An aspartate in a cluster of acidic loop residues marks this site on trehalose 6-phosphate phosphatase from Dermatophilus congolensis. In the starting nanobody it meets both a CDR1 arginine and a CDR3 lysine. Every structure and effect described here is predicted, and none rests on a binding measurement.

Target sequence: MTTLTPHTTALLARAAGAAHLIVASDFDGTLAPFHDDPMAVRPLAGTIEALQHLARLPHTTSALVSGRDLATLAHLTDNPHNITLIASHGAQSNNPRIADAAPLTDTQQATLAHLNHLAHTLKQRYPGITIENKSAAVVIHVRQLPPQQRQEAIDAAITTIRTHTNLEPLLGKNVVETAVLHATKGSALTTLATLTHPQPTLVYFGDDLTDETVFETFHDPQTSFMFKVGDGPTAATTRLPDPHYVHAALTCLTHLRTQHTQHT

Starting nanobody: EVQLVESGGGLVQPGGSLRLSCAASGGDAGLYRVGWFRQAPGKEREFVAAIELRLRIRAYADSVKGRFTISADNSKNTAYLQMNSLKPEDTAVYYCAKKKDKWIEDWGQGTLVTVSS

Folding the sequences together gives this model.
Amino acid sequence: MTTLTPHTTALLARAAGAAHLIVASDFDGTLAPFHDDPMAVRPLAGTIEALQHLARLPHTTSALVSGRDLATLAHLTDNPHNITLIASHGAQSNNPRIADAAPLTDTQQATLAHLNHLAHTLKQRYPGITIENKSAAVVIHVRQLPPQQRQEAIDAAITTIRTHTNLEPLLGKNVVETAVLHATKGSALTTLATLTHPQPTLVYFGDDLTDETVFETFHDPQTSFMFKVGDGPTAATTRLPDPHYVHAALTCLTHLRTQHTQHT
Amino acid sequence: EVQLVESGGGLVQPGGSLRLSCAASGGDAGLYRVGWFRQAPGKEREFVAAIELRLRIRAYADSVKGRFTISADNSKNTAYLQMNSLKPEDTAVYYCAKKKDKWIEDWGQGTLVTVSS
């Protein structure tokens, strides 16, 4: 049933021969089948273990790259050893070098300070607003306002930010968040690659629109092995039907990489 | 509890343009991740376009690339599909879908687009 094509096997053999290899994967829909309850999602047996095995091999790094926040990703994968967790679409990581690797430019720092000033001006008009400062974003919380004032405050925040910056604020439940730096899965993997080696080889598996940021970033056929899981348009060069084929691919890659690194 | 209402469909000649809207009401705030799908008579529903507003990502089916543009204004809880250079094969009922992460939370009722001379 789960049989890799000769083409896929040949690609994995080329990747396994790389001097420096990163093996990274999305979680939901890639290593784990979907569930109606997002908190019931679990990885297919053997997938996390294969990534852990790969990470223990010479010059080999394993990563999970997910939209889930870090605490949730760690929980659903049972706090895996030796795997770099890149969470919240690249904004969080259990690797502090990734979490701290993208300092703001001077312009971004000035814009962040300006956003903070705008938020405090709004708080003067709406005293129930609370302000949360993230490393690259300002979050305006309106839950503490009387219900009848919340929409007015949200609208004022959006208008103020759009008028005085070139940034697009995003709405959440009773929050307006404005970031000066937008992390993506692609940008986070670029950071990981930079920290690993000047020209590492990357194997990546992903199933979703957000994984396209990786496929579009890593397109050199000599060093990038991009696998789209499931149906739909993709920039990836190779497609796998479902998470069982990702497991088969990881098993195959682990075997081939082990053989390669034993000869070096 | 979230309701999605599509509008903007109609009859148009080949080469014409239409702009579809998808307005959300009730439930959680904002349309951050929205998909457009279409279903022609006797065919399965197919993907047309998607937007992830927070990550500034858009995707299109190959059959509509360069002709259709997806956008959203989450301050108005509305997503849009601008359809240019319409062809008879674009004739279908168009549906929007709101997504929470990778799960479809809600579907709209659909709006009919007919492209005919």

Numbering runs sequentially along each chain and follows no antibody scheme. Each candidate alters the working design, the best binder so far. Substituted residues are always the binder's, and the residues they touch are the target's.

The first candidate changes tyrosine 32 to lysine and leucine 55 to proline. Tyr32 hydrogen-bonds to the backbone of Gly172, while Leu55 rests against His89 and Thr210. Predicted affinity decreases. No reliable pose emerges, though proline may distort CDR2.

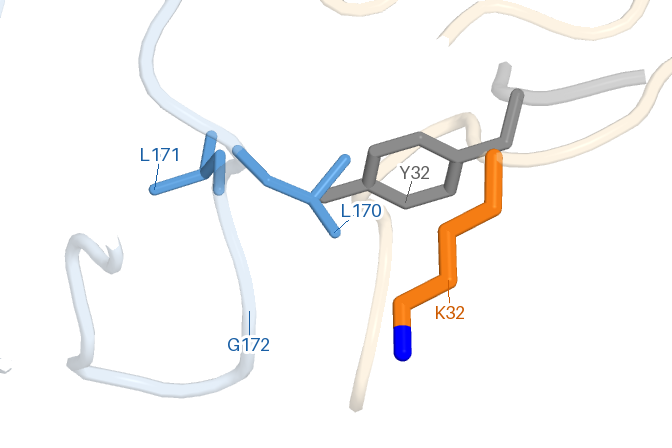
Tyrosine 32 to lysine, with the old side chain gray, the new one orange, and target Leu170, Leu171 and Gly172 blue. The close-ups each come from a single predicted structure, whose polar contacts are dashed; some don't hold up in repeat predictions, and the text doesn't count them.

Isoleucine 51 to tryptophan comes with arginine 54 to valine. Ile51 grazes Leu209, and Arg54 lies against Leu170. The pair decreases predicted affinity. The binder's placement is too uncertain for contacts to explain why.

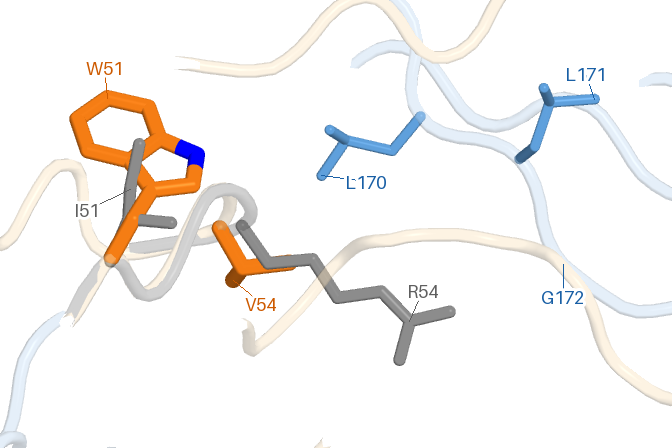
Arginine 54 to valine and isoleucine 51 to tryptophan, overlaid on the earlier pose near target Leu170 to Gly172.

Next, tyrosine 32 to isoleucine replaces the ring lying on Gly172, and alanine 50 to glycine trims a residue that brushes Leu209. Predicted affinity increases, and this becomes the working design. Ile32 only skims Leu171, but binder Asn74 gains contact with Leu170 and a hydrogen bond to the Leu171 backbone. A smaller side chain may let the framework settle against this strand, although Gly50 could also contribute.

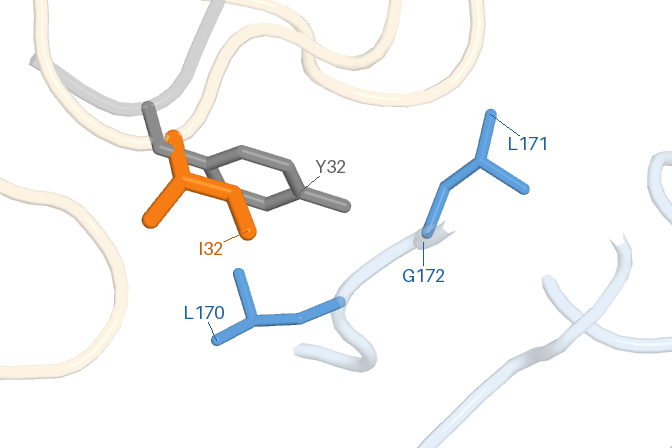
Tyrosine 32 to isoleucine beside target Leu170, Leu171 and Gly172.

Glycine 30 to serine and arginine 58 to alanine alter marginal contacts with Leu171 and Leu209, respectively. Predicted affinity is essentially unchanged, so the candidate is set aside. Ser30 reaches Gly172 without evident benefit, and Ala58 stays at the edge of Leu209.

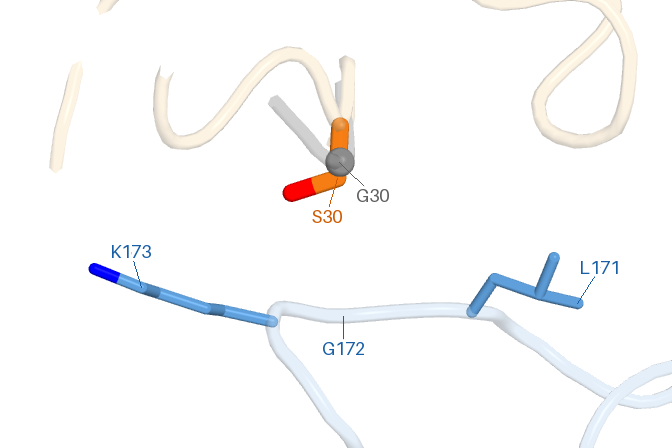
Glycine 30 to serine beside target Leu171, Gly172 and Lys173.

Arginine 58 to alanine is then paired with leucine 55 to alanine, which shortens a side chain touching His89, Thr184 and Thr210. The result is an increase in predicted affinity, and both are carried forward. Ala55 makes little contact, but binder Gly30 gains a backbone hydrogen bond with Leu171, and binder Ile57 trades Thr210 for Glu212. Since Ala58 was part of a neutral pair, relief of crowding at position 55 seems the likelier cause.

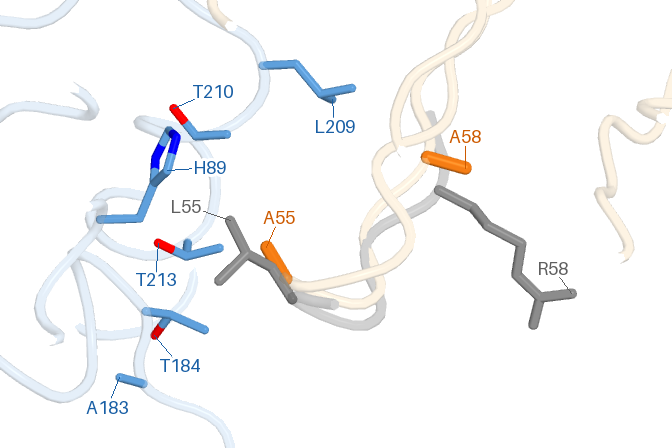
Leucine 55 to alanine and arginine 58 to alanine near target His89, Thr184, Leu209 and Thr210.

Another candidate combines glycine 30 to serine with lysine 99 to phenylalanine. Gly30 holds its backbone bond to Leu171, whereas Lys99 has no lasting partner on the target. Predicted affinity increases, and the working design takes both. Ser30 exchanges that bond for contact with Gly172, and Phe99 remains off the interface. Phe99 might steady CDR3, but the contacts do not explain the gain.

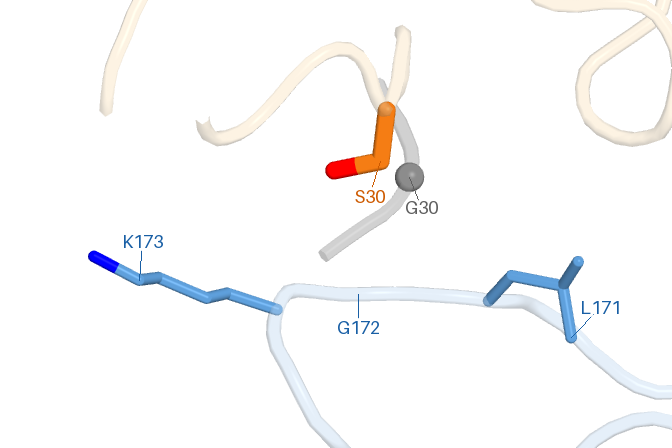
Glycine 30 to serine alongside target Leu171, Gly172 and Lys173.

Aspartate 28 to glutamate accompanies aspartate 101 to tryptophan. The binder's Asp28 touches Lys173, while Asp101 sits near the like charge of the target's own Asp28. Predicted affinity decreases sharply. Yet Glu28 forms a salt bridge with Lys173, and Trp101 meets Pro38 and Arg68. The bulky ring may shift the binder unfavorably, as binder Asp73 now approaches the similarly negative target Glu168.

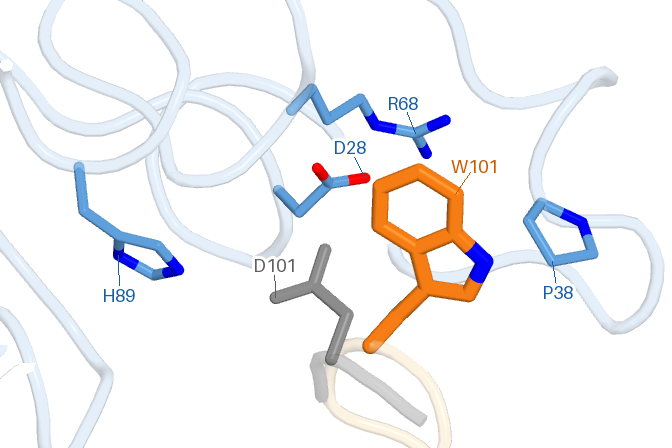
Aspartate 101 to tryptophan among target Asp28, Pro38, Arg68 and His89.

Arginine 33 to tyrosine and alanine 58 to proline follow. Arg33 forms a salt bridge with Asp208, and Ala58 lightly touches Leu209. A large decrease in predicted affinity results, with no dependable pose. Losing the charge pair is a plausible cause, as is backbone strain from proline.

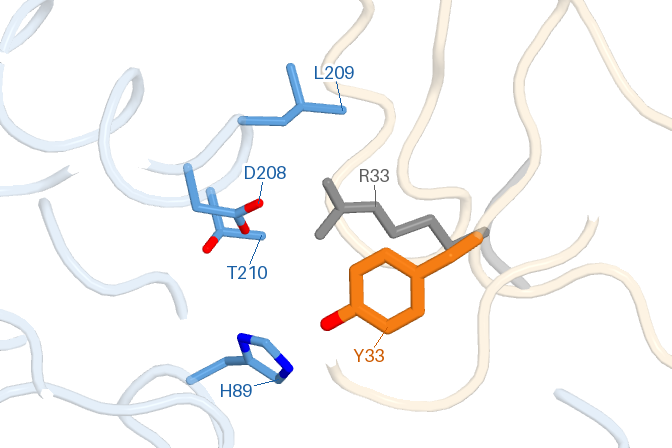
Arginine 33 to tyrosine, overlaid on the earlier pose near target Asp208, Leu209 and Thr210.

Within CDR2, glutamate 52 to glycine and arginine 56 to glutamate replace the residues lying on Thr210 and His182. Here predicted affinity decreases steeply. The pose is unresolved, but glycine may loosen the loop, and a new carboxylate at 56 may suit this acidic site poorly.

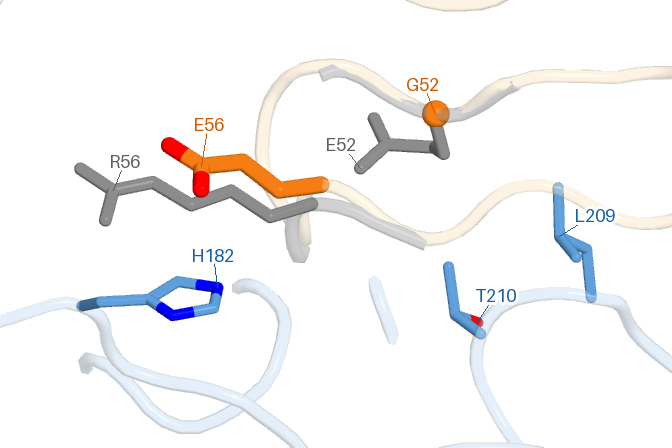
Glutamate 52 to glycine and arginine 56 to glutamate, overlaid on the earlier pose near target His182 and Thr210.

The next candidate carries arginine 33 to serine and isoleucine 57 to leucine. Arg33 pairs with Asp208, and Ile57 nestles among Leu209, Glu212 and Thr213. Together they greatly decrease predicted affinity. The new contacts are uncertain, but serine cannot keep the salt bridge, which again suggests that Arg33 matters. Leucine's different branching may add to the cost.

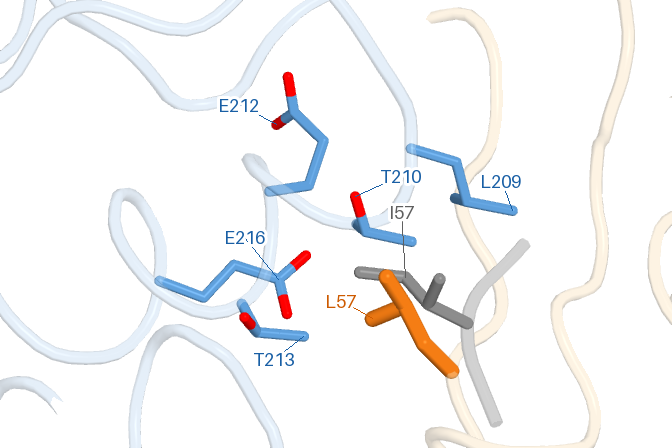
Isoleucine 57 to leucine near target Leu209, Glu212 and Thr213.

Isoleucine 32 to tryptophan and arginine 56 to tyrosine replace side chains currently touching Leu170 and His182. The decrease in predicted affinity is large. Trp32 spans Leu170 to Gly172 and Tyr56 adds Thr184, but binder Ser30, Phe47 and Arg54 lose their packing against Gly172, Pro233 and Leu170. The rings appear to gain local contact at the expense of the wider fit.

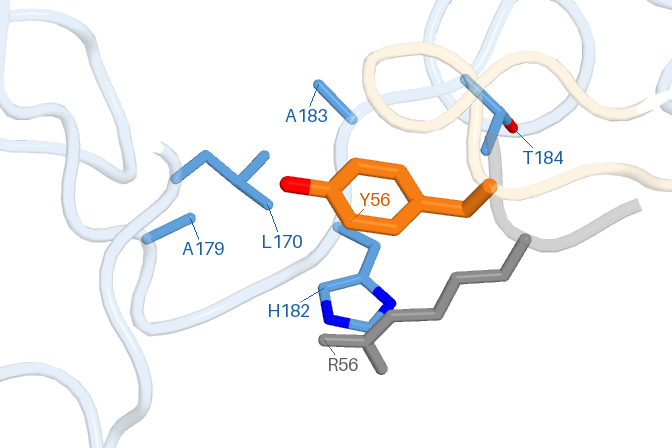
Arginine 56 to tyrosine beside target His182 and Thr184.

Arginine 56 to histidine is tried with alanine 58 to phenylalanine, at the His182 contact and the fringe of Leu209. Predicted affinity decreases markedly, and the binder cannot be placed with confidence. Arginine's reach and charge may be hard to replace, though it is never substituted alone.

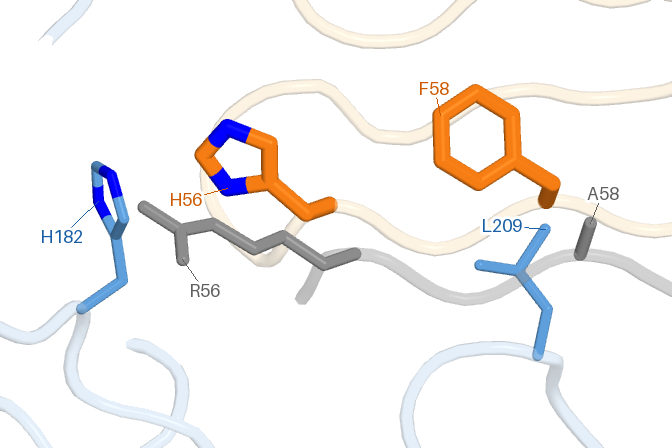
Arginine 56 to histidine and alanine 58 to phenylalanine near target His182 and Leu209.

Aspartate 28 to threonine and isoleucine 51 to phenylalanine change one residue resting on Lys173 and one grazing Leu209. Predicted affinity decreases. Thr28 merely brushes Gln151 and Leu171, and Phe51 gains nothing. Binder Arg54 loses a salt bridge to Glu177, and binder Ser30 and Asn74 lose packing, suggesting a looser hold on the target strand.

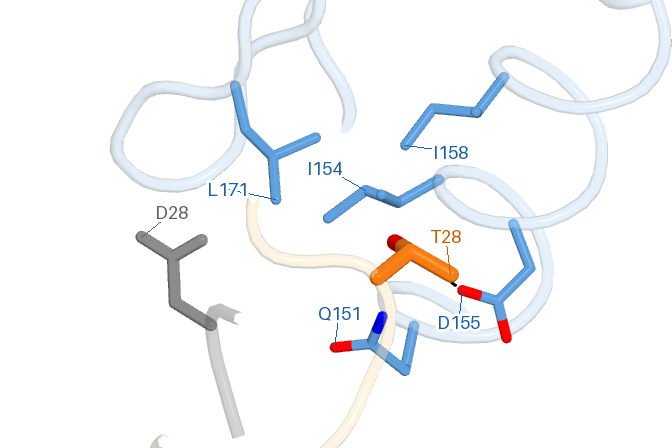
Aspartate 28 to threonine near target Gln151 and Leu171, with the old binder overlaid on the new pose.

Glutamate 52 to tryptophan joins arginine 54 to lysine. Glu52 touches Thr210, while Arg54 lies along Leu170 and pairs with Glu177. This candidate shows a steep decrease in predicted affinity and no trustworthy pose. Tryptophan may be too large, or lysine may fail to reproduce arginine's geometry despite keeping its charge.

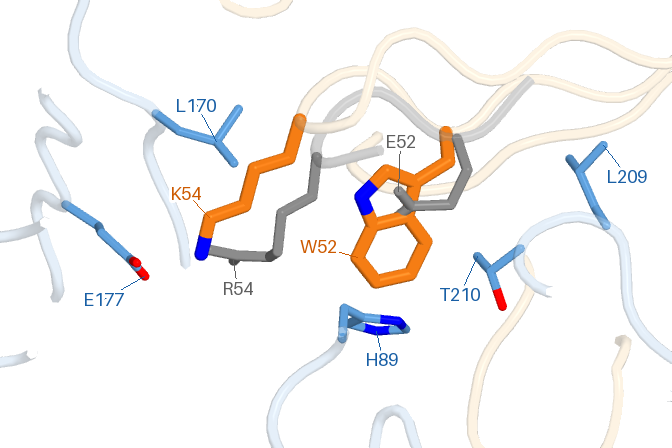
Glutamate 52 to tryptophan and arginine 54 to lysine, overlaid on the earlier pose near target Leu170, Glu177 and Thr210.

Isoleucine 32 to tyrosine and alanine 55 to leucine restore two starting residues. Ile32 contacts Leu170, and Ala55 skims Thr184, Thr210 and Thr213. Predicted affinity decreases strongly. Tyr32 hydrogen-bonds to the Leu171 and Gly172 backbone and Leu55 regains His89 and Thr210, but binder Asp28, Ser30 and Glu52 lose their contacts. Bulk at one or both positions probably displaces these neighbors.

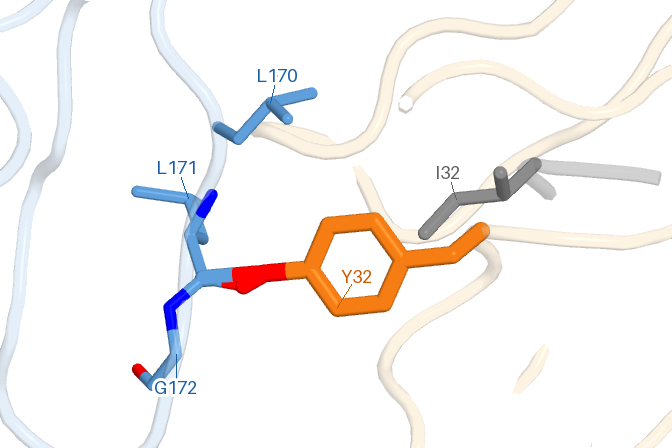
Isoleucine 32 to tyrosine beside target Leu170, Leu171 and Gly172.

The best design overall carries Ser30, Ile32, Gly50, Ala55, Ala58 and Phe99. Its predicted affinity is far higher than the starting nanobody's, and its interface is modelled with moderate confidence.

Final sequence: EVQLVESGGGLVQPGGSLRLSCAASGGDASLIRVGWFRQAPGKEREFVAGIELRARIAAYADSVKGRFTISADNSKNTAYLQMNSLKPEDTAVYYCAKFKDKWIEDWGQGTLVTVSS

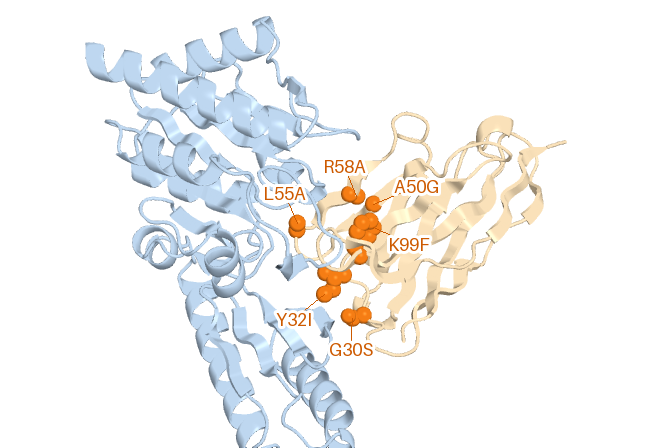
The final complex, with the target pale blue, the binder pale orange, and side chains that differ from the start as orange spheres.

The predictions favor a binder that meets this target's acidic residues with positive charge: Arg33 against Asp208, Arg54 against Glu177, and Lys102 against Asp26 and Asp207. Binder Trp103 supplies a broad ring for Phe34, Pro38 and Val41, although neither it nor Lys102 is ever varied. In CDR2, the models favor keeping Glu52 on Thr210, the long Arg56 on His182, and the branched Ile57 on Leu209. Along the target's Leu170 to Gly172 strand, they prefer modest side chains such as binder Ser30 and Ile32, with Asn74 bonding to the backbone. Position 55 fares best when small.

Because substitutions come in pairs, individual preferences remain inferences. The predictions disfavor removing the interface arginines, putting proline in CDR2, and adding large aromatic rings at the interface, where new contacts can cost existing ones.